# Nanobody substitutions against a ParE-like toxin

A glutamate stood out on the target's helical binding surface, a negative charge among largely nonpolar neighbours. The target was a bacterial protein containing a ParE-like toxin domain, from a type II toxin-antitoxin system, and the binder was a 125-residue nanobody. All structures and changes in binding described here were computed, not measured.

Target sequence: MRTTFKKAFAQFVKKASKPLQLVIEIKVAEVCNNPRIGQQKHGDLQGVFVYKFRFNTQEYLMAYQFDHFAGVTEITWIEFSQIGPHENFYTQLKKSIRFK

Starting nanobody: EVQLLESGGGEVQPGGSLRLSCAASGFTLSSYHMSWYRQAPGKQREWVSTILRSGITPYAESVKGRFTISRDNAKNTLYLQMSSLRAEDTAVYYCAKSRRRLGIFWGAEDYYDYWGQGTLVTVKP

In silico complex, binder last:
């Protein structure tokens, strides 16, 4: 299974505090072990999953996609596209998807 | 000097089990993310599993439920318990030490600064 990170995700992690980086690596590992743990999104975000977690009273969202087509029994890739606090998260996520 | 020495590879029948070991020296194994990778003939090396410094263990989907990564901090040794082995598990298995004490890039080969020599696992038809 291949795990990749879009630039926005990687930059957020690089700029995050060390305590937040530690939480993020735990949450990324949880998604890798169970990609369906996030909420599947629809409409403009079709095929995107969002995993929500809380750290120091702040809610963070983590957007990713993975290989989940009908008839697929093994997931071969996961891509993490966006992470950040809930405010403006979906606006930024929609921009990143449209500019692929 | 950092060294990683894998052992425990060999030939096994389909459905069989093996335990791989990686003896580490020159660093404290539990202070880093430690990974198993494998390379089948003619293929690129692929990530199998990681044990994070925190003790959390992500797995590749192809091995989840069949393989278990663990460590013995007193022996400074990493393990991979393999069960329900299949022909597609035939590969050279490598242990690897992360360059940094934290991070999310355990699936990228350039995240690791030291690699073992590898141990061959052959699952016979």
């Amino acid at each position: 299974m291949r795990t990749t990170f879009k630039k926005a995700f990687a930059q957020f992690v690089k700029k995050a505090s060390k305590p937040l980086q530690l939480v993020i690596e735990i949450k990324v590992a949880e998604v890798c072990n169970n990609p369906r743990i996030g909420q599947q999104k629809h409409g403009d975000l079709q095929g995107v999953f969002v995993y929500k977690f809380r750290f120091n009273t702040q809610e963070y969202l983590m957007a990713y996609q993975f290989d989940h087509f009908a008839g697929v029994t093994e997931i071969t890739w996961i891509e993490f596209s966006q992470i950040g606090p809930h405010e403006n998260f979906y606006t930024q996520l929609k921009k990143s998807i449209r500019f692929k | 000097e950092v060294q990683l020495l894998e052992s425990g590879g060999g030939e096994v029948q389909p459905g069989g089990s093996l335990r791989l070991s990686c003896a580490a020296s020159g660093f404290t194994l539990s202070s880093y993310h430690m990974s198993w990778y494998r390379q089948a003939p003619g293929k690129q090396r692929e990530w199998v599993s990681t044990i994070l410094r925190s003790g959390i263990t992500p797995y590749a989907e192809s091995v989840k439920g069949r393989f278990t990564i663990s460590r013995d901090n007193a022996k400074n040794t990493l393990y991979l318990q393999m069960s329900s082995l299949r022909a597609e598990d035939t590969a050279v298995y490598y242990c690897a030490k992360s360059r940094r004490r934290l991070g999310i890039f355990w699936g990228a080969e350039d995240y690791y600064d030291y690699w073992g020599q590898g141990t061959l696992v052959t699952v016979k038809p």

Numbering runs sequentially along each chain, not by an antibody scheme. Initially, target Glu25 accepted hydrogen bonds from binder His33 in CDR1 and the backbone of Gly103 in CDR3. Other CDR3 residues covered the adjoining hydrophobic surface, while CDR2 followed the target helix from Glu25 to Asn33. Each step was compared with the parent, the best design up to that point.

Step 1. I104L, in CDR3, was predicted to be damaging. Ile104 had rested against target Phe5, Phe9, Val13 and Glu25, whereas the leucine variant could not be placed reliably. The two side chains are similarly hydrophobic but branch differently, so shape may have mattered in this parent, which was retained.

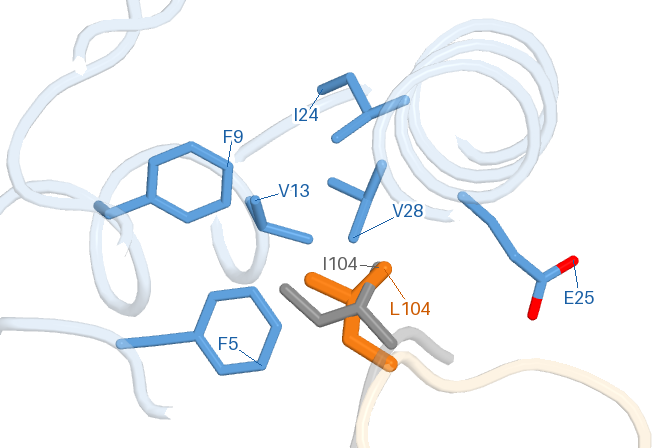
I104L is shown with the old side chain in gray, the new one in orange and target residues, including Phe5, Phe9 and Val13, in blue. Dashes in these pictures mark polar contacts in a single prediction; the text counts only contacts that most of the models share.

Step 2. L52I+L102S was expected to give a weaker binder and was set aside. Leu52 in CDR2 had touched target Glu25, and Leu102 in CDR3 had met target Gln21 and Leu22. One substitution moved a branch and the other introduced a small polar group, but the resulting complex was uncertain and their effects could not be separated.

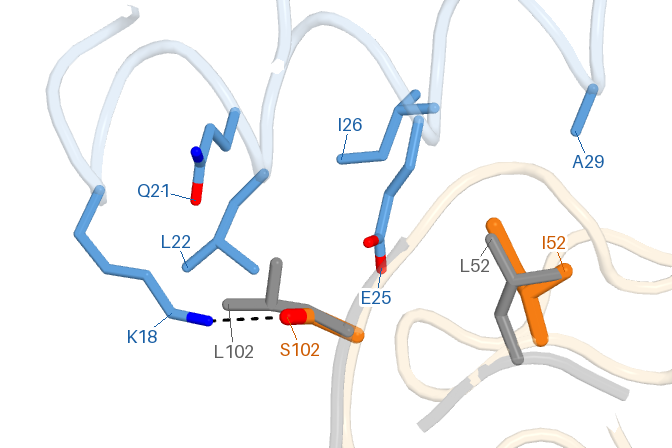
L52I+L102S is shown near target Gln21, Leu22 and Glu25.

Step 3. With G103K in CDR3, the prediction was a weaker binder, and glycine stayed. Its backbone had hydrogen-bonded to target Glu25. Although lysine might seem a natural partner for that carboxylate, no dependable binding arrangement emerged, suggesting that the position needed glycine's small size or conformational freedom.

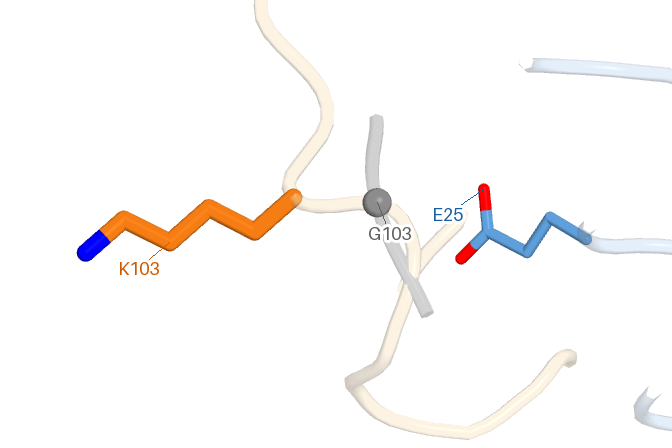
G103K is shown beside target Glu25.

Step 4. P58V+F105Y was predicted to be advantageous and became the parent. Like the residues they replaced, Val58 in CDR2 contacted target Ala29 and Tyr105 in CDR3 contacted target Phe5. Binder Ser54 now reached target Ile26, while target Asn33 lost its hydrogen bond to the Tyr59 backbone and its packing with Lys64. Releasing proline's backbone constraint may have let CDR2 resettle, but neither substitution could be credited alone.

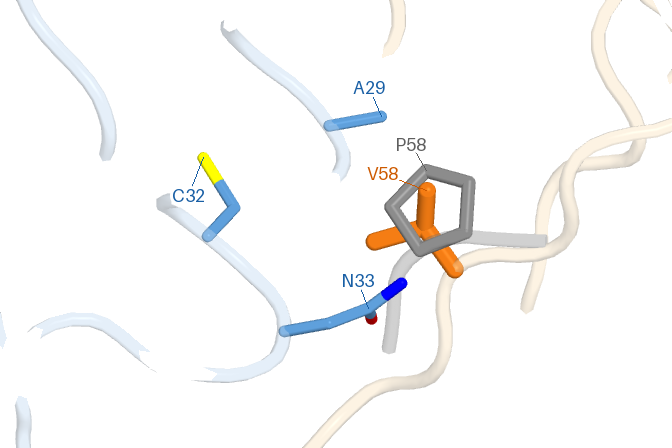
P58V is shown with target Ala29, Cys32 and Asn33.

Step 5. H33D, in CDR1, was predicted to be severely damaging and was discarded. Histidine had hydrogen-bonded to target Glu25, and the aspartate variant yielded no credible complex. Exchanging a hydrogen-bond donor for a carboxylate probably both removed that bond and brought like charges together.

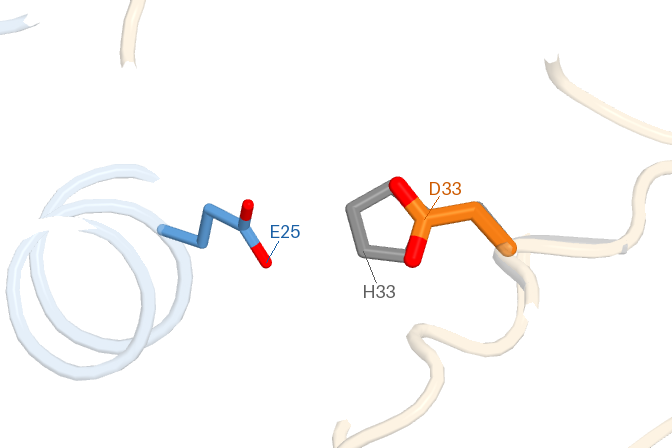
H33D is shown near target Glu25, with the variant overlaid on the parent's pose.

Step 6. G103K, repeated in the new parent, was expected to make a much weaker binder. In place of a complex with the Gly103 backbone bonded to target Glu25, there was again only an uncertain model. Any charge attraction apparently failed to offset the cost of a long side chain, and glycine was kept.

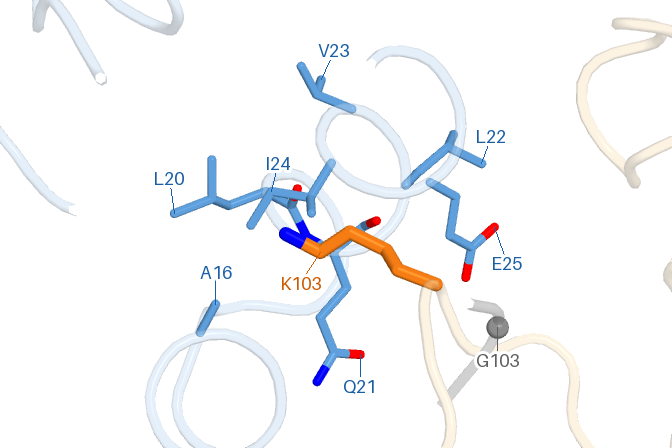
G103K is overlaid on the parent's pose near target Gln21, Leu22, Ile24 and Glu25.

Step 7. The CDR3 substitution Y105L was predicted to be damaging, so the parent stood. Tyr105 had lain against target Phe5, but leucine's contacts could not be assigned with confidence. In this background, a flat aromatic ring may have matched the phenylalanine better than a branched aliphatic group.

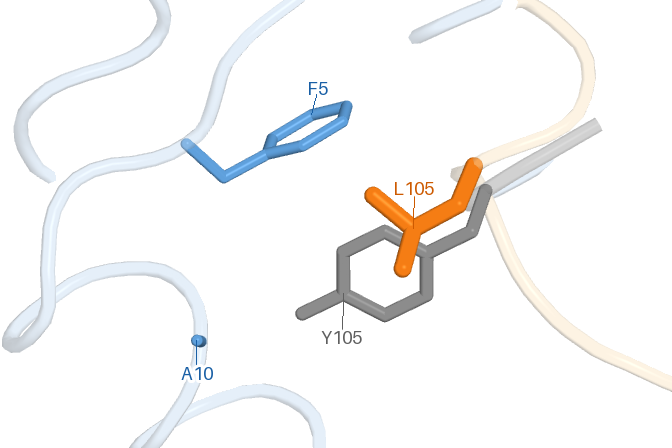
Y105L is shown with target Phe5 and Ala10.

Step 8. For V58W+I104M, a much weaker binder was expected, and neither substitution was kept. Val58 had touched target Ala29, and Ile104 had covered the patch around target Phe9. The variant had no well-defined placement. Tryptophan may have crowded the helix, or flexible methionine may have fitted the patch less snugly.

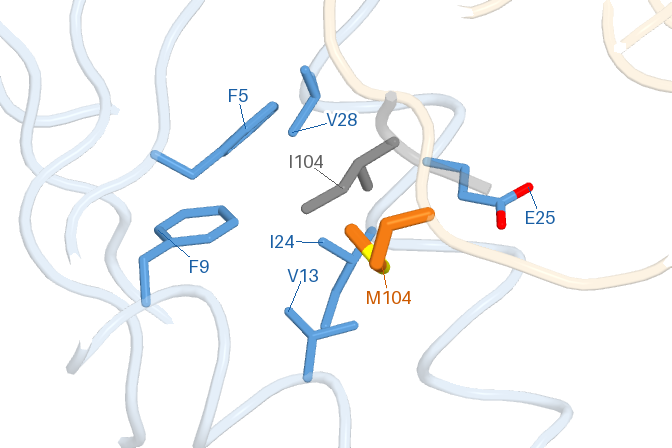
I104M is shown among target Phe5, Phe9, Val13 and Glu25.

Step 9. L52F, in CDR2, was predicted to be strongly damaging, and leucine remained. Leu52 had leaned against target Glu25, whereas phenylalanine gave no trustworthy model of the interface. Its larger, rigid ring may have been hard to accommodate so close to the glutamate and its hydrogen-bonding partners.

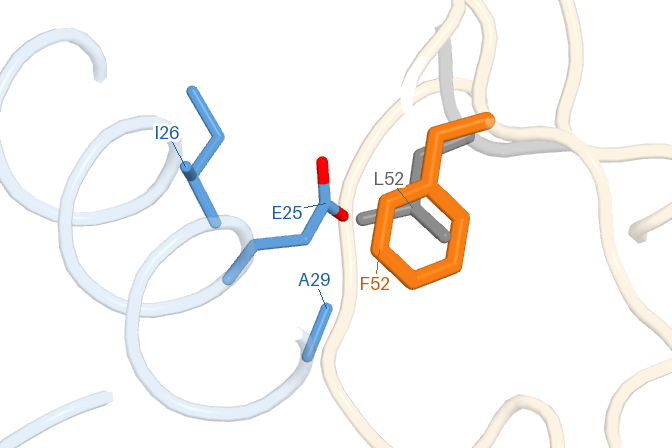
L52F is shown with target Glu25, Ile26 and Ala29.

Step 10. G103R was expected to produce a much weaker binder and was rejected. Arginine can pair well with a carboxylate, yet no reliable arrangement replaced glycine's backbone bond to target Glu25. As with lysine, space or loop geometry seemed to count for more than complementary charge.

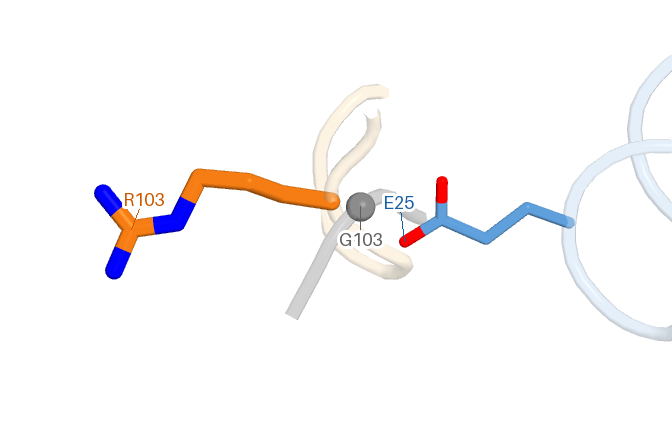
G103R is shown beside target Glu25.

Step 11. I56F+I104W was predicted to be highly damaging, leaving the parent unchanged. Ile56 in CDR2 had contacted target Ile26, and Ile104 had met target Phe5, Phe9, Val13 and Glu25. With both enlarged to aromatics, the binder's position became uncertain. Excess bulk at either site was a plausible cause.

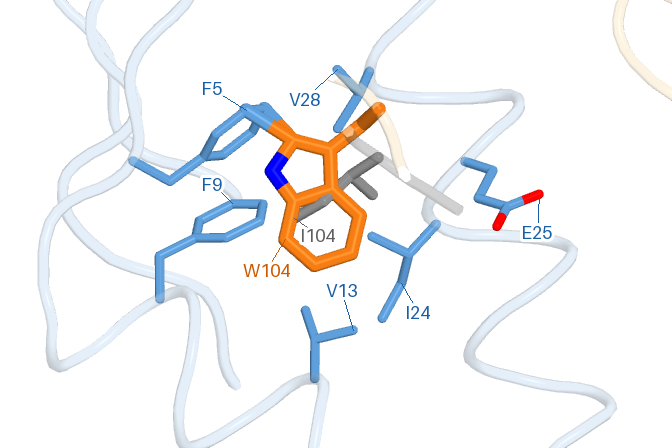
I104W is shown among target Phe5, Phe9, Val13 and Val28.

Step 12. I56V was expected to give a stronger binder and was carried forward. Valine, one carbon smaller, kept the contact with target Ile26. The Tyr59 backbone regained its hydrogen bond to target Asn33, Val58 also met Asn33, and Ile104 reached target Val28, although Ser54 left Ile26. Trimming the side chain may have seated CDR2 better along the helix.

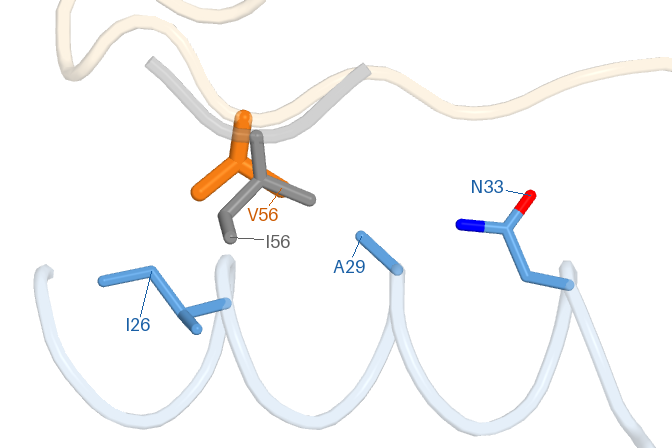
I56V is shown with target Ile26, Ala29 and Asn33.

Step 13. L102G, in CDR3, was predicted to be advantageous and joined the parent. Leu102 had by then been resting on target Lys18 and Leu22, while glycine only grazed Glu25. Binder Arg53 gained a salt bridge to Glu25 as His33 lost its hydrogen bond there, and Ser54 returned to target Ile26. A smaller, more flexible residue may have permitted a rearrangement worth more than leucine's own packing.

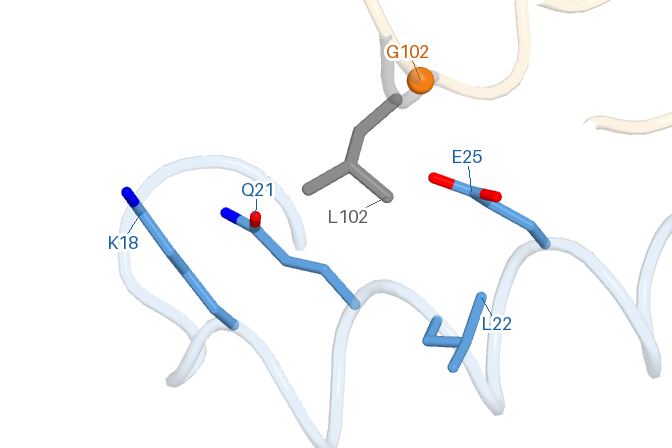
L102G is shown near target Lys18, Gln21, Leu22 and Glu25.

Step 14. From Y105F+W106F, a weaker binder was expected, and the pair was dropped. In CDR3, Phe105 still met target Phe5, and Phe106 still covered target Val28 and Ala29. Binder His33 even recovered its bond to Glu25, and Leu52 reached Ala29. The contacts therefore did not explain the decline.

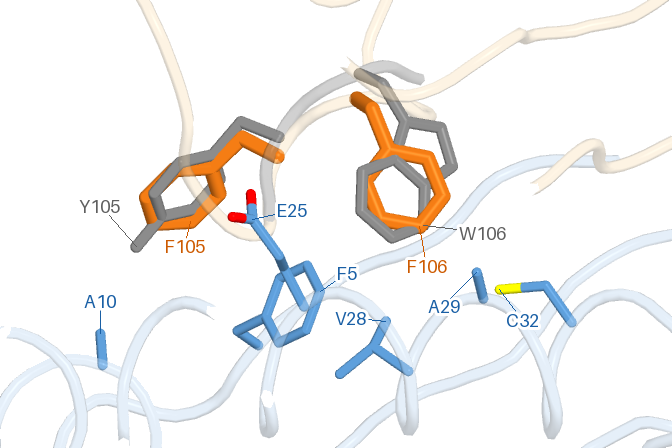
Y105F+W106F is shown with target Phe5, Val28 and Ala29.

Step 15. H33L+G103S was predicted to be severely damaging and was not adopted. His33 had only brushed target Glu25 in this parent, while the Gly103 backbone still bonded to it. The variant could not be positioned convincingly. Losing glycine was a likely contributor, given the earlier steps, but a nonpolar leucine near the carboxylate could also have been costly.

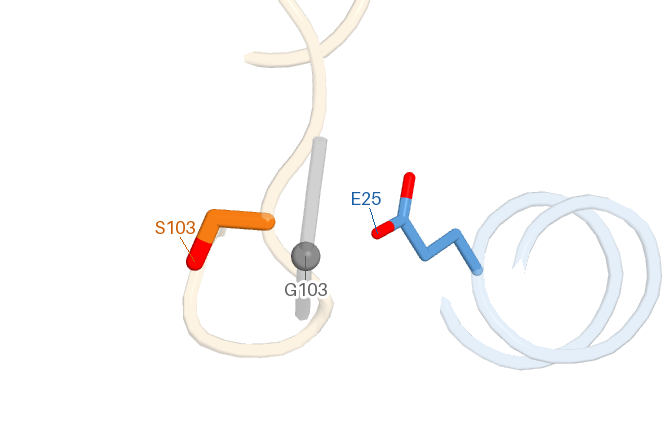
G103S is shown beside target Glu25.

Step 16. S54F, in CDR2, was expected to yield a much weaker binder, so serine stayed. Ser54 had touched target Ile26, and phenylalanine reached both Ile26 and Leu22. However, the salt bridge from binder Arg53 to target Glu25 disappeared, suggesting that the added hydrophobic contact came at the expense of a more valuable interaction.

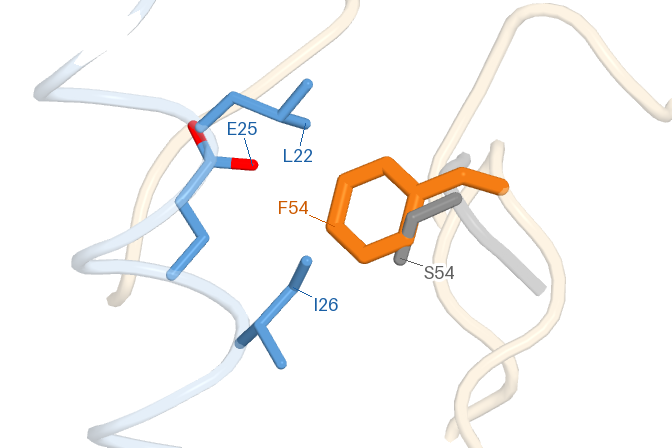
S54F is shown with target Leu22, Glu25 and Ile26.

Step 17. I104L+Y105L was predicted to be tolerated, with essentially no change, and the parent was retained. Leu104 kept isoleucine's contacts and added target Ile24 and Val28, while Leu105 stayed against target Phe5. Each substitution had been predicted to be damaging alone in an earlier parent. Either they compensated for one another or the intervening changes had made the interface more forgiving.

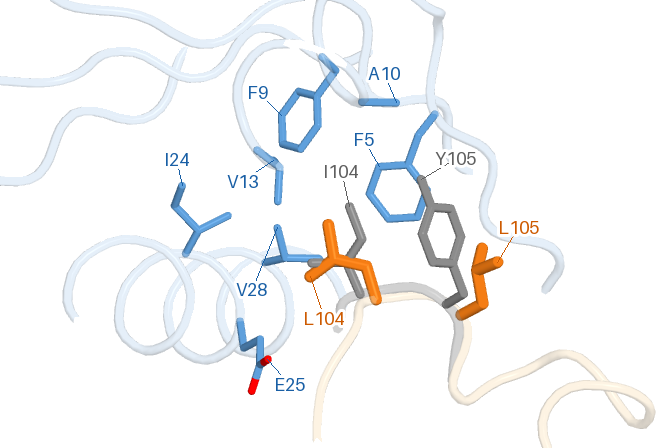
I104L+Y105L is shown among target Phe5, Phe9, Ile24 and Val28.

The best design was the parent established in step 13, carrying I56V+P58V+L102G+F105Y. It was expected to be a much stronger binder than the starting nanobody, and its interface was modelled with confidence.

Final nanobody: EVQLLESGGGEVQPGGSLRLSCAASGFTLSSYHMSWYRQAPGKQREWVSTILRSGVTVYAESVKGRFTISRDNAKNTLYLQMSSLRAEDTAVYYCAKSRRRGGIYWGAEDYYDYWGQGTLVTVKP

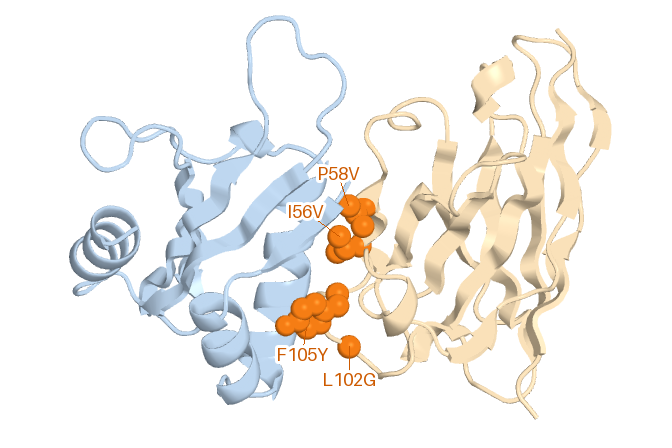
The final complex is shown with the target in pale blue, the binder in pale orange and side chains that differ from the start as orange spheres.

Overall, the predictions favored a binder that surrounded target Glu25 with a backbone hydrogen bond from Gly103, a salt bridge from Arg53 and packing from Leu52, with glycine preferred to leucine at 102. Along the helix they favored compact CDR2 side chains: Ser54 and Val56 against target Ile26, and Val58 against target Cys32 and Asn33. That asparagine also formed hydrogen bonds with the binder's Thr57 and Tyr59 backbones and with framework Lys64. The nonpolar surface suited a branched aliphatic residue at binder position 104, tyrosine at 105 against target Phe5, and tryptophan at 106 over target Val28 and Ala29, although paired leucines at 104 and 105 served about as well in the final background. The predictions argued against replacing Gly103, placing an acid at binder position 33, or adding aromatic bulk to CDR2, most clearly at 52 and 54.